The target is polyketide cyclase/dehydrase.

Target sequence: MAYTLAPTDESFLEAAPKRFQETFAIPRPAADVWAELTADNTLSWCRALGGQGATWTSPRPFGVGTTRKVKVLRGLLALDERYIVWEEGRRKAFVGVRSNLPLLKRVAEDYLVEPDGESACRFTWTVGVEPTAVGRPGSPLNAAIFASLFKDTRRHYGIG

Starting binder, a 64-residue minibinder: MKRLKRIFELIEELFDLDDDIDEEDSKEIANFLTRIHNKYEAGEFTEKDVEDFEAKVKKILKKR

Structure prediction before any mutation:
């Protein structure tokens, strides 16, 4: 049974009660990193999301209104996502829309890619979450999930 | 909320050990969690539910 998350906008990324953020200094052009973040197999390097990574659930071209699904532990935890910000080649942000468990009231993520010369870039991944009352004791699990995503991203780009 | 905290700790154990849970086990755990949530909302969530969930998680962990 699907649980619908509360309505959220991009201001939530600053206001969220729990925030996770990392900036990756990547020795690859911004365009290459953006291509991987928008590829069919995006985030396939994150073990927490399985070998398939995130799954796009709306057709190309991508932009505001694009939808995506992620699954943790082979679907034990699942989230339907909708993009609300899309600046091609530079920035995209989504909000969580539905989940299989009533653990999150709101969730949003922002992906920002900024050139650092022609052969490098900085990728800043920002996550904001607000748990439901039932989900509040799961705050360490949320932290572990995002730490895993960030760790595997560092490993994927060879930066630690 | 000790009982709920223990449920999340057990899910963390599944997550911490790796991403190798098979799809059928994942579905069973998700179904179990839905039943726990329903019992919690009804005021029927007990220590027995935690023990049953823990037994299920530990069986899955032994496969890995």
């Amino acid at each position: 049974m699907a649980y619908t998350l509360a309505p959220t906008d991009e201001s939530f990324l600053e206001a969220a009660p729990k925030r996770f953020q990392e900036t990756f200094a990547i020795p690859r052009p911004a365009a290459d990193v953006w291509a991987e973040l928008t590829a069919d197999n995006t985030l396939s390097w994150c073990r927490a999301l399985g070998g398939q990574g995130a799954t796009w659930t709306s057709p190309r071209p991508f932009g505001v209104g694009t939808t995506r699904k992620v699954k943790v532990l082979r679907g034990l935890l699942a989230l339907d996502e909708r993009y609300i910000v899309w600046e091609e080649g530079r920035r995209k942000a989504f909000v969580g829309v539905r989940s299989n468990l009533p653990l999150l009231k709101r969730v949003a993520e922002d992906y920002l890619v900024e050139p650092d010369g022609e052969s490098a870039c900085r990728f800043t991944w920002t996550v904001g979450v607000e748990p439901t009352a039932v989900g509040r004791p799961g705050s360490p699990l949320n932290a572990a999930i995002f730490a895993s995503l960030f760790k595997d991203t560092r490993r994927h780009y060879g930066i630690g | 909320m000790k009982r709920l905290k223990r449920i999340f700790e057990l899910i963390e154990e599944l997550f911490d050990l790796d991403d190798d849970i098979d799809e059928e086990d994942s579905k069973e755990i998700a179904n179990f969690l839905t039943r726990i949530h329903n019992k919690y909302e009804a005021g029927e969530f007990t220590e027995k539910d935690v023990e049953d969930f823990e037994a299920k998680v530990k069986k899955i962990l032994k496969k890995r």

All structures and binding effects described here were predicted by computation, and none were measured.

## Candidate 1: I60→V

I60→V shortened a residue in the binder's third helix that had no stable contact with the target. The candidate outperformed the starting design in silico and became the baseline. V60 made no lasting contact either. Binder L14 now rested on target L73, so any benefit was presumably indirect.

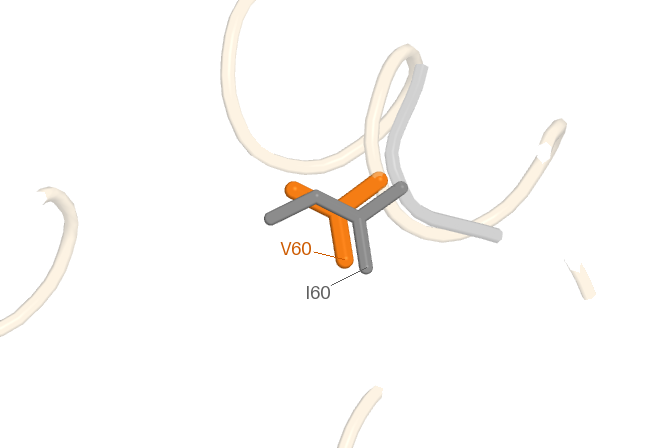
I60→V, with the old side chain gray and the new one orange; target residues, blue in the close-ups, are too distant to appear here. The close-ups each come from a single predicted structure, whose polar contacts are dashed; the text counts only contacts that most of the models share.

## Candidate 2: I11→F, D19→E, T34→M, H37→W

Binder I11 had lain against target L141, D19 had a backbone hydrogen bond to target R74, T34 grazed target Y3, N100 and L101, and H37 met target P102 and V134. Together, the mutations were expected to hurt binding and were dropped.

F11 additionally reached target L73, L76 and L101, M34 settled on target Y3 and L101, and W37 added target L103. However, E19 lacked the hydrogen bond, and binder L14 left target L73. Extra hydrophobic contact did not guarantee a better design, though no single mutation could be blamed.

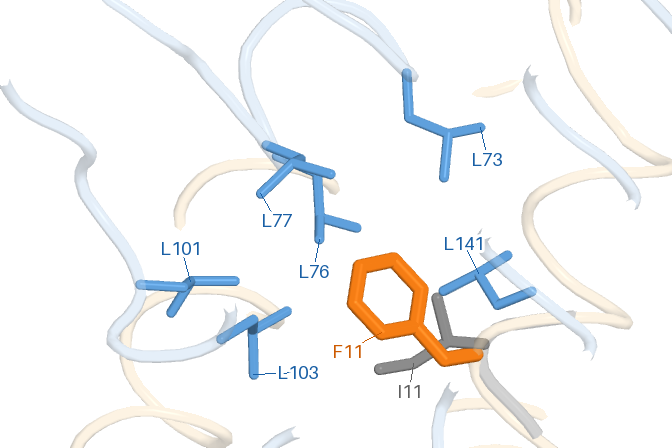
I11→F among target L73, L76, L77, L101, L103 and L141.

## Candidate 3: S26→G

Binder S26, in the second helix, had hydrogen-bonded to the backbone of target L73, R74 and L76 and leaned on R74. With S26→G, the candidate underperformed badly in silico and was rejected. No reliable bound arrangement emerged. Glycine has no hydroxyl, and this baseline probably depended on serine to hold that target loop.

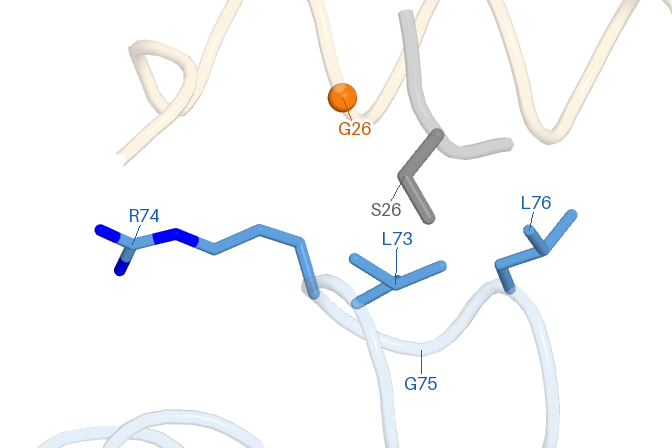
S26→G beside target L73, R74, G75 and L76.

## Candidate 4: L4→F, F8→N, I11→V, I29→V

Binder L4, I11 and I29 had touched target V134, L141 and L76, respectively, while F8 covered target L103, V134, G135, P137 and G138. The set was expected to hurt binding severely, so the baseline stayed.

F4, V11 and V29 kept their partners, but N8 met only target P140. Binder F15 also lost target A48 and S148, and binder D18 approached the like-charged target D152. Replacing the broad ring at position 8 with a small polar group was a plausible cause, although it was not isolated.

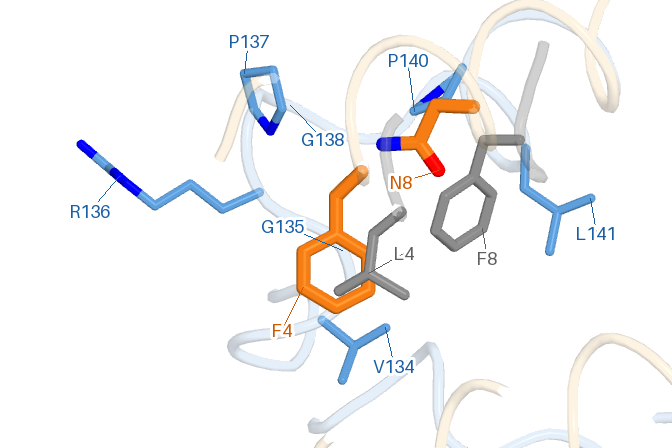
F8→N and L4→F near target V134 through G138, P140 and L141.

## Candidate 5: K62→A

K62→A removed a charge from the binder's third helix, at a site with no persistent target contact. Predicted binding was essentially unchanged, and the mutation was not kept. A62 also stayed clear of the target, which likely explained the indifference.

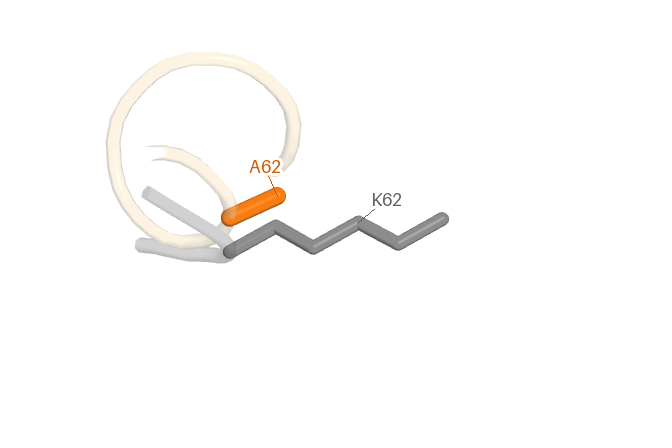
K62→A, with no target residue near enough to draw.

## Candidate 6: T34→V

T34→V exchanged a hydroxyl for a methyl where the binder brushed target Y3, N100 and L101. This was expected to help, and it joined the baseline.

V34 touched the same residues just as lightly. Binder S26 gave up its hydrogen bonds to the backbone of target R74 and L76, resting against L76 instead. A nonpolar group may have suited the neighborhood of target L101, but the contacts offered no clear explanation.

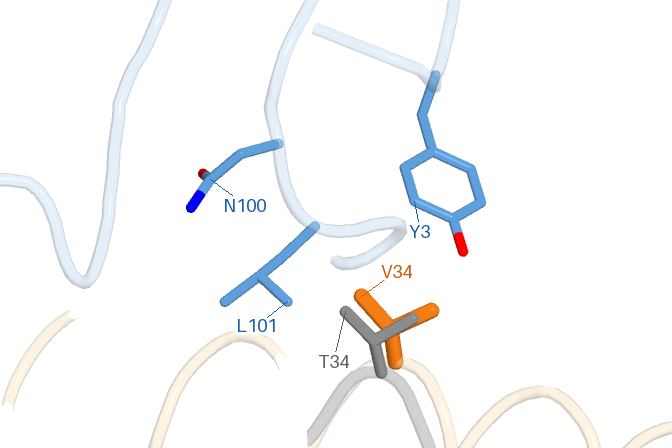
T34→V near target Y3, N100 and L101.

## Candidate 7: F15→H, D18→V, D22→T, S26→G

Binder F15 had sat against target A48, V72, L141, A144, I145 and S148. D18 skimmed target R47 and L73, D22 skimmed target R74, and S26 hydrogen-bonded to the backbone of target L73 and touched L76. The combination outperformed the baseline in silico, and all four mutations were carried forward.

H15 lay against target L73, A144 and I145 and hydrogen-bonded to S148. V18 packed against target R47, L73 and R74, while T22 and G26 made only glancing contact. Target R74 gained hydrogen bonds from the backbones of binder V18 and I21, and traded a salt bridge with binder E23 for one with D19.

S26→G had been very costly alone. Here the new attachments to the target loop may have made serine dispensable, or its role may already have shrunk with candidate 6.

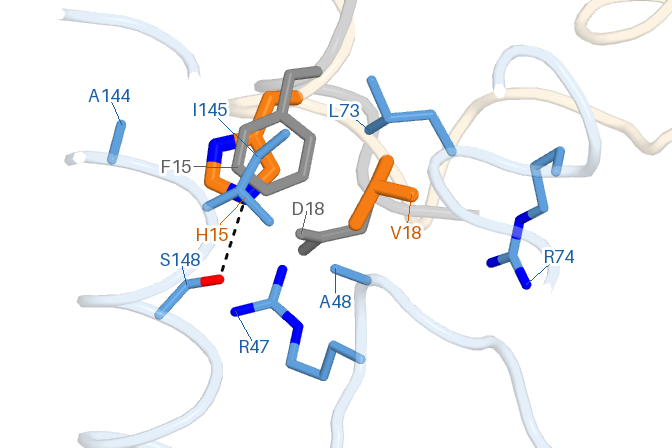
F15→H and D18→V with target R47, A48, L73, R74, A144, I145 and S148.

## Candidate 8: L4→E, F8→L, E23→M, G26→E

Binder L4 had touched target P137, and F8 had covered target L103, V134, G135, P137 and G138. E23 lay loosely by target K71 and R74, and G26 by target L73 through L76. In silico, this candidate fell far short of the baseline and was discarded.

It could not be placed on the target with confidence. Losing the ring at position 8 or crowding the target loop with E26 might have been responsible, but the effects could not be separated.

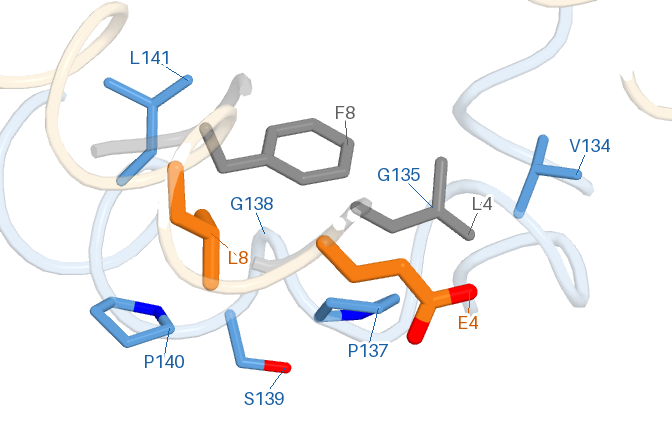
F8→L and L4→E, overlaid on the earlier design's pose, near target V134, G135 and P137 through L141.

## Candidate 9: M1→H, L17→N, I21→L, I29→F

Binder M1 and L17 had no regular target partners. I21 rested on target R74 and hydrogen-bonded to it through the backbone, while I29 touched target L76. These mutations were expected to help and formed the next baseline.

H1 and N17 stayed off the target, L21 preserved both interactions, and F29 still met target L76. Binder D19 lost its salt bridges to target R47 and R74, and V18 stopped packing on R74. The larger F29 may have covered the leucine better, but the contacts did not establish that.

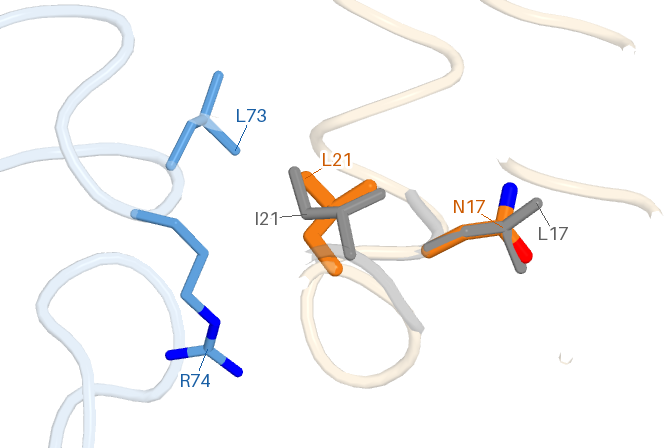
I21→L and L17→N near target L73 and R74.

## Candidate 10: F8→K

F8→K replaced the binder ring lying across target L103, G135, P137 and G138. This mutation alone was expected to hurt greatly, and F8 was retained.

K8 hydrogen-bonded to the backbone of target G135 and P137 and touched G135 and S139, but it left L103 and G138. Binder L4 also lost target V134. Glycines leave the backbone exposed to a flat ring, and a flexible, charged chain apparently could not replace that fit. This agreed with the poor predictions for the candidates carrying N8 and L8.

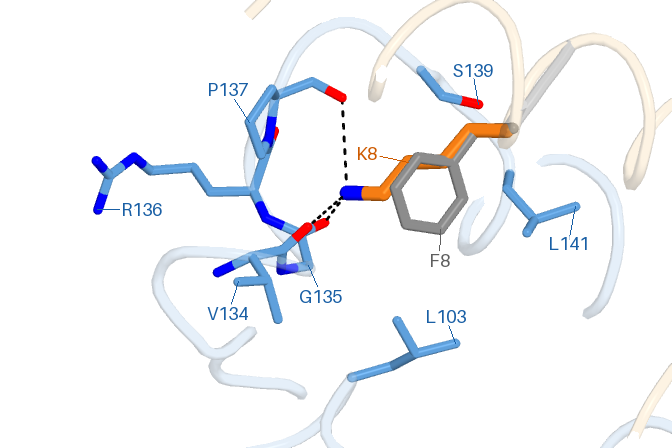
F8→K with target L103, V134 through P137, S139 and L141.

## Candidate 11: I11→V, E12→I, D19→E, N38→D

Binder I11 had contacted target L76 and L141, and E12 target P140 and L141. D19 had only brushed target R47 and R74, and N38 target Y3. The candidate roughly tied with the baseline in silico and was set aside.

V11 and I12 kept the same partners, E19 formed a salt bridge with target R47, and D38 lost touch with the target. Binder F8 also reached target L141. Preserved packing probably accounted for the tie, with the salt bridge bringing no evident net gain.

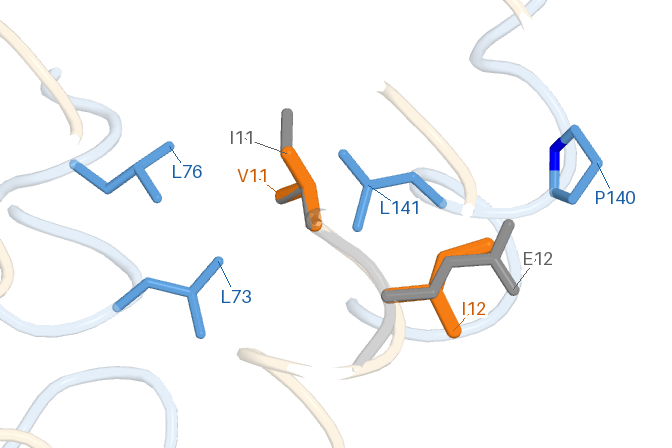
I11→V and E12→I near target L73, L76, P140 and L141.

## Candidate 12: L4→A

L4→A trimmed the binder side chain resting on target V134. It was expected neither to help nor to hurt, and L4 stayed. A4 merely grazed target P137, suggesting that the leucine contact at this edge contributed little.

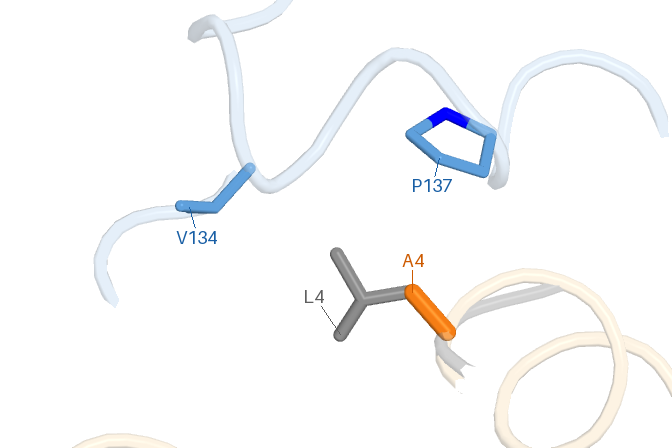
L4→A beside target V134 and P137.

## Candidate 13: L21→I

L21→I restored the original residue in the binder loop, where leucine had both packed against and hydrogen-bonded to target R74. The prediction hardly moved, so the baseline kept L21.

I21 made both interactions, and binder D19 regained its salt bridge to target R74. A backbone hydrogen bond is available to either isomer, which likely made them interchangeable. I21→L was therefore an unlikely source of candidate 9's gain.

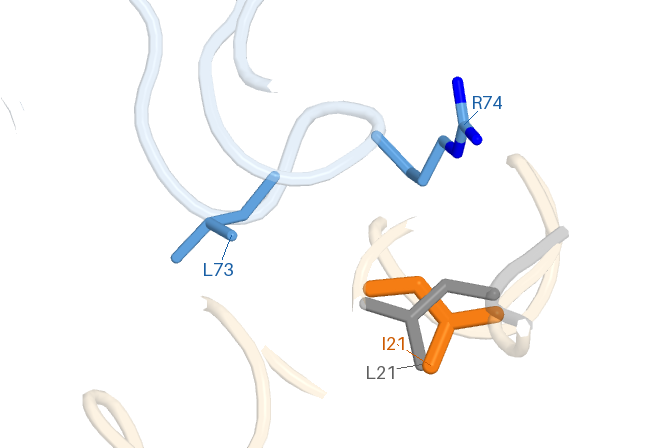
L21→I beside target L73 and R74.

## Candidate 14: E12→L

E12→L put a hydrophobic side chain where the binder's glutamate had touched target P140 and L141. The candidate matched the baseline in silico and was not adopted. L12 retained only target L141, implying that neither the charge nor the proline contact was essential.

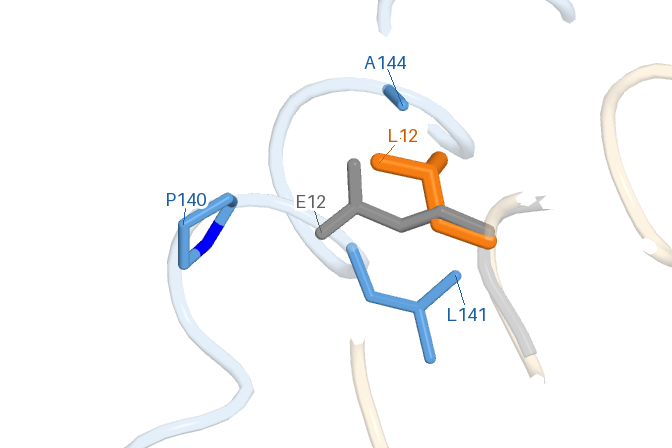
E12→L near target P140, L141 and A144.

## Candidate 15: E23→I

Binder E23 had made slight contact with target K71 and R74. E23→I had no appreciable predicted effect and was left out. I23 only skimmed target R74, so the glutamate had probably gained little from those positive neighbors.

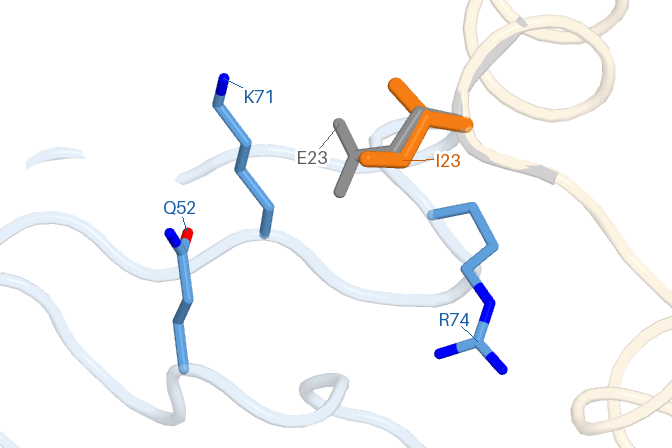
E23→I near target Q52, K71 and R74.

## Candidate 16: E12→D

E12→D kept the charge but shortened the binder side chain lying against target P140 and L141. In silico the result was again about level, and E12 remained. D12 touched only target L141, while binder E23 settled against target R74. Position 12 appeared to tolerate changes in both length and polarity.

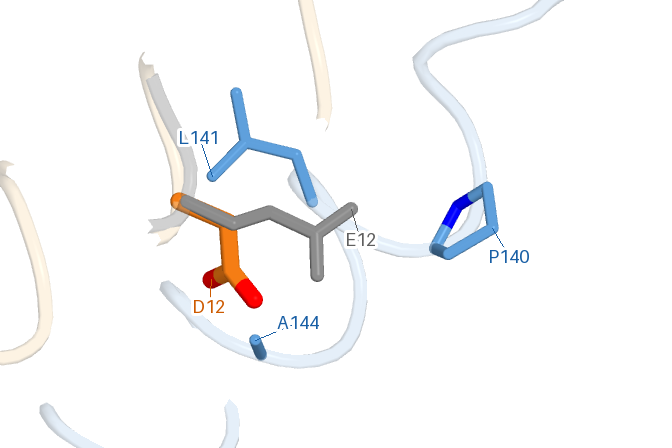
E12→D near target P140, L141 and A144.

## The final design

Candidate 9 was the best overall. It far outperformed the starting design in silico, with a confidently predicted interface. It carried M1→H, F15→H, L17→N, D18→V, I21→L, D22→T, S26→G, I29→F, T34→V and I60→V.

Final binder sequence: HKRLKRIFELIEELHDNVDDLTEEDGKEFANFLVRIHNKYEAGEFTEKDVEDFEAKVKKVLKKR

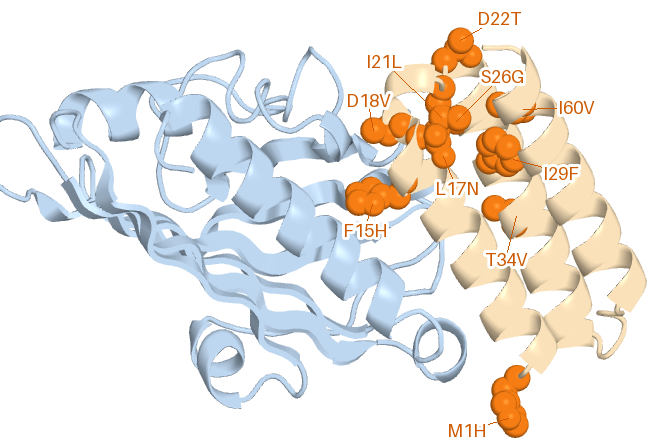
The final complex, with the target pale blue, the binder pale orange and side chains that differ from the start as orange spheres.

## What this target wants

The predictions most clearly favored a flat aromatic side chain at binder position 8, spanning target L103, G135, P137 and G138. Nonpolar binder residues continued the interface, with I11 on target L76 and L141, F29 and A30 on L76, and L33 on L76 and L101. Binder H37 and Y40 met target P102 and V134, respectively.

The favored design also had a ring at binder position 15 that could both pack and hydrogen-bond to target S148, a small hydrophobic residue at 18, and backbone hydrogen bonds from 18 and 21 to target R74. H15 and V18 arrived together, so their individual value remained uncertain.

Binder positions 4, 12, 23 and 62 tolerated the single mutations tried, and added salt bridges gave no clear advantage. The predictions argued against replacing F8, removing S26 without other support for the target loop at L73 through L76, and assuming that bulkier side chains would improve the fit.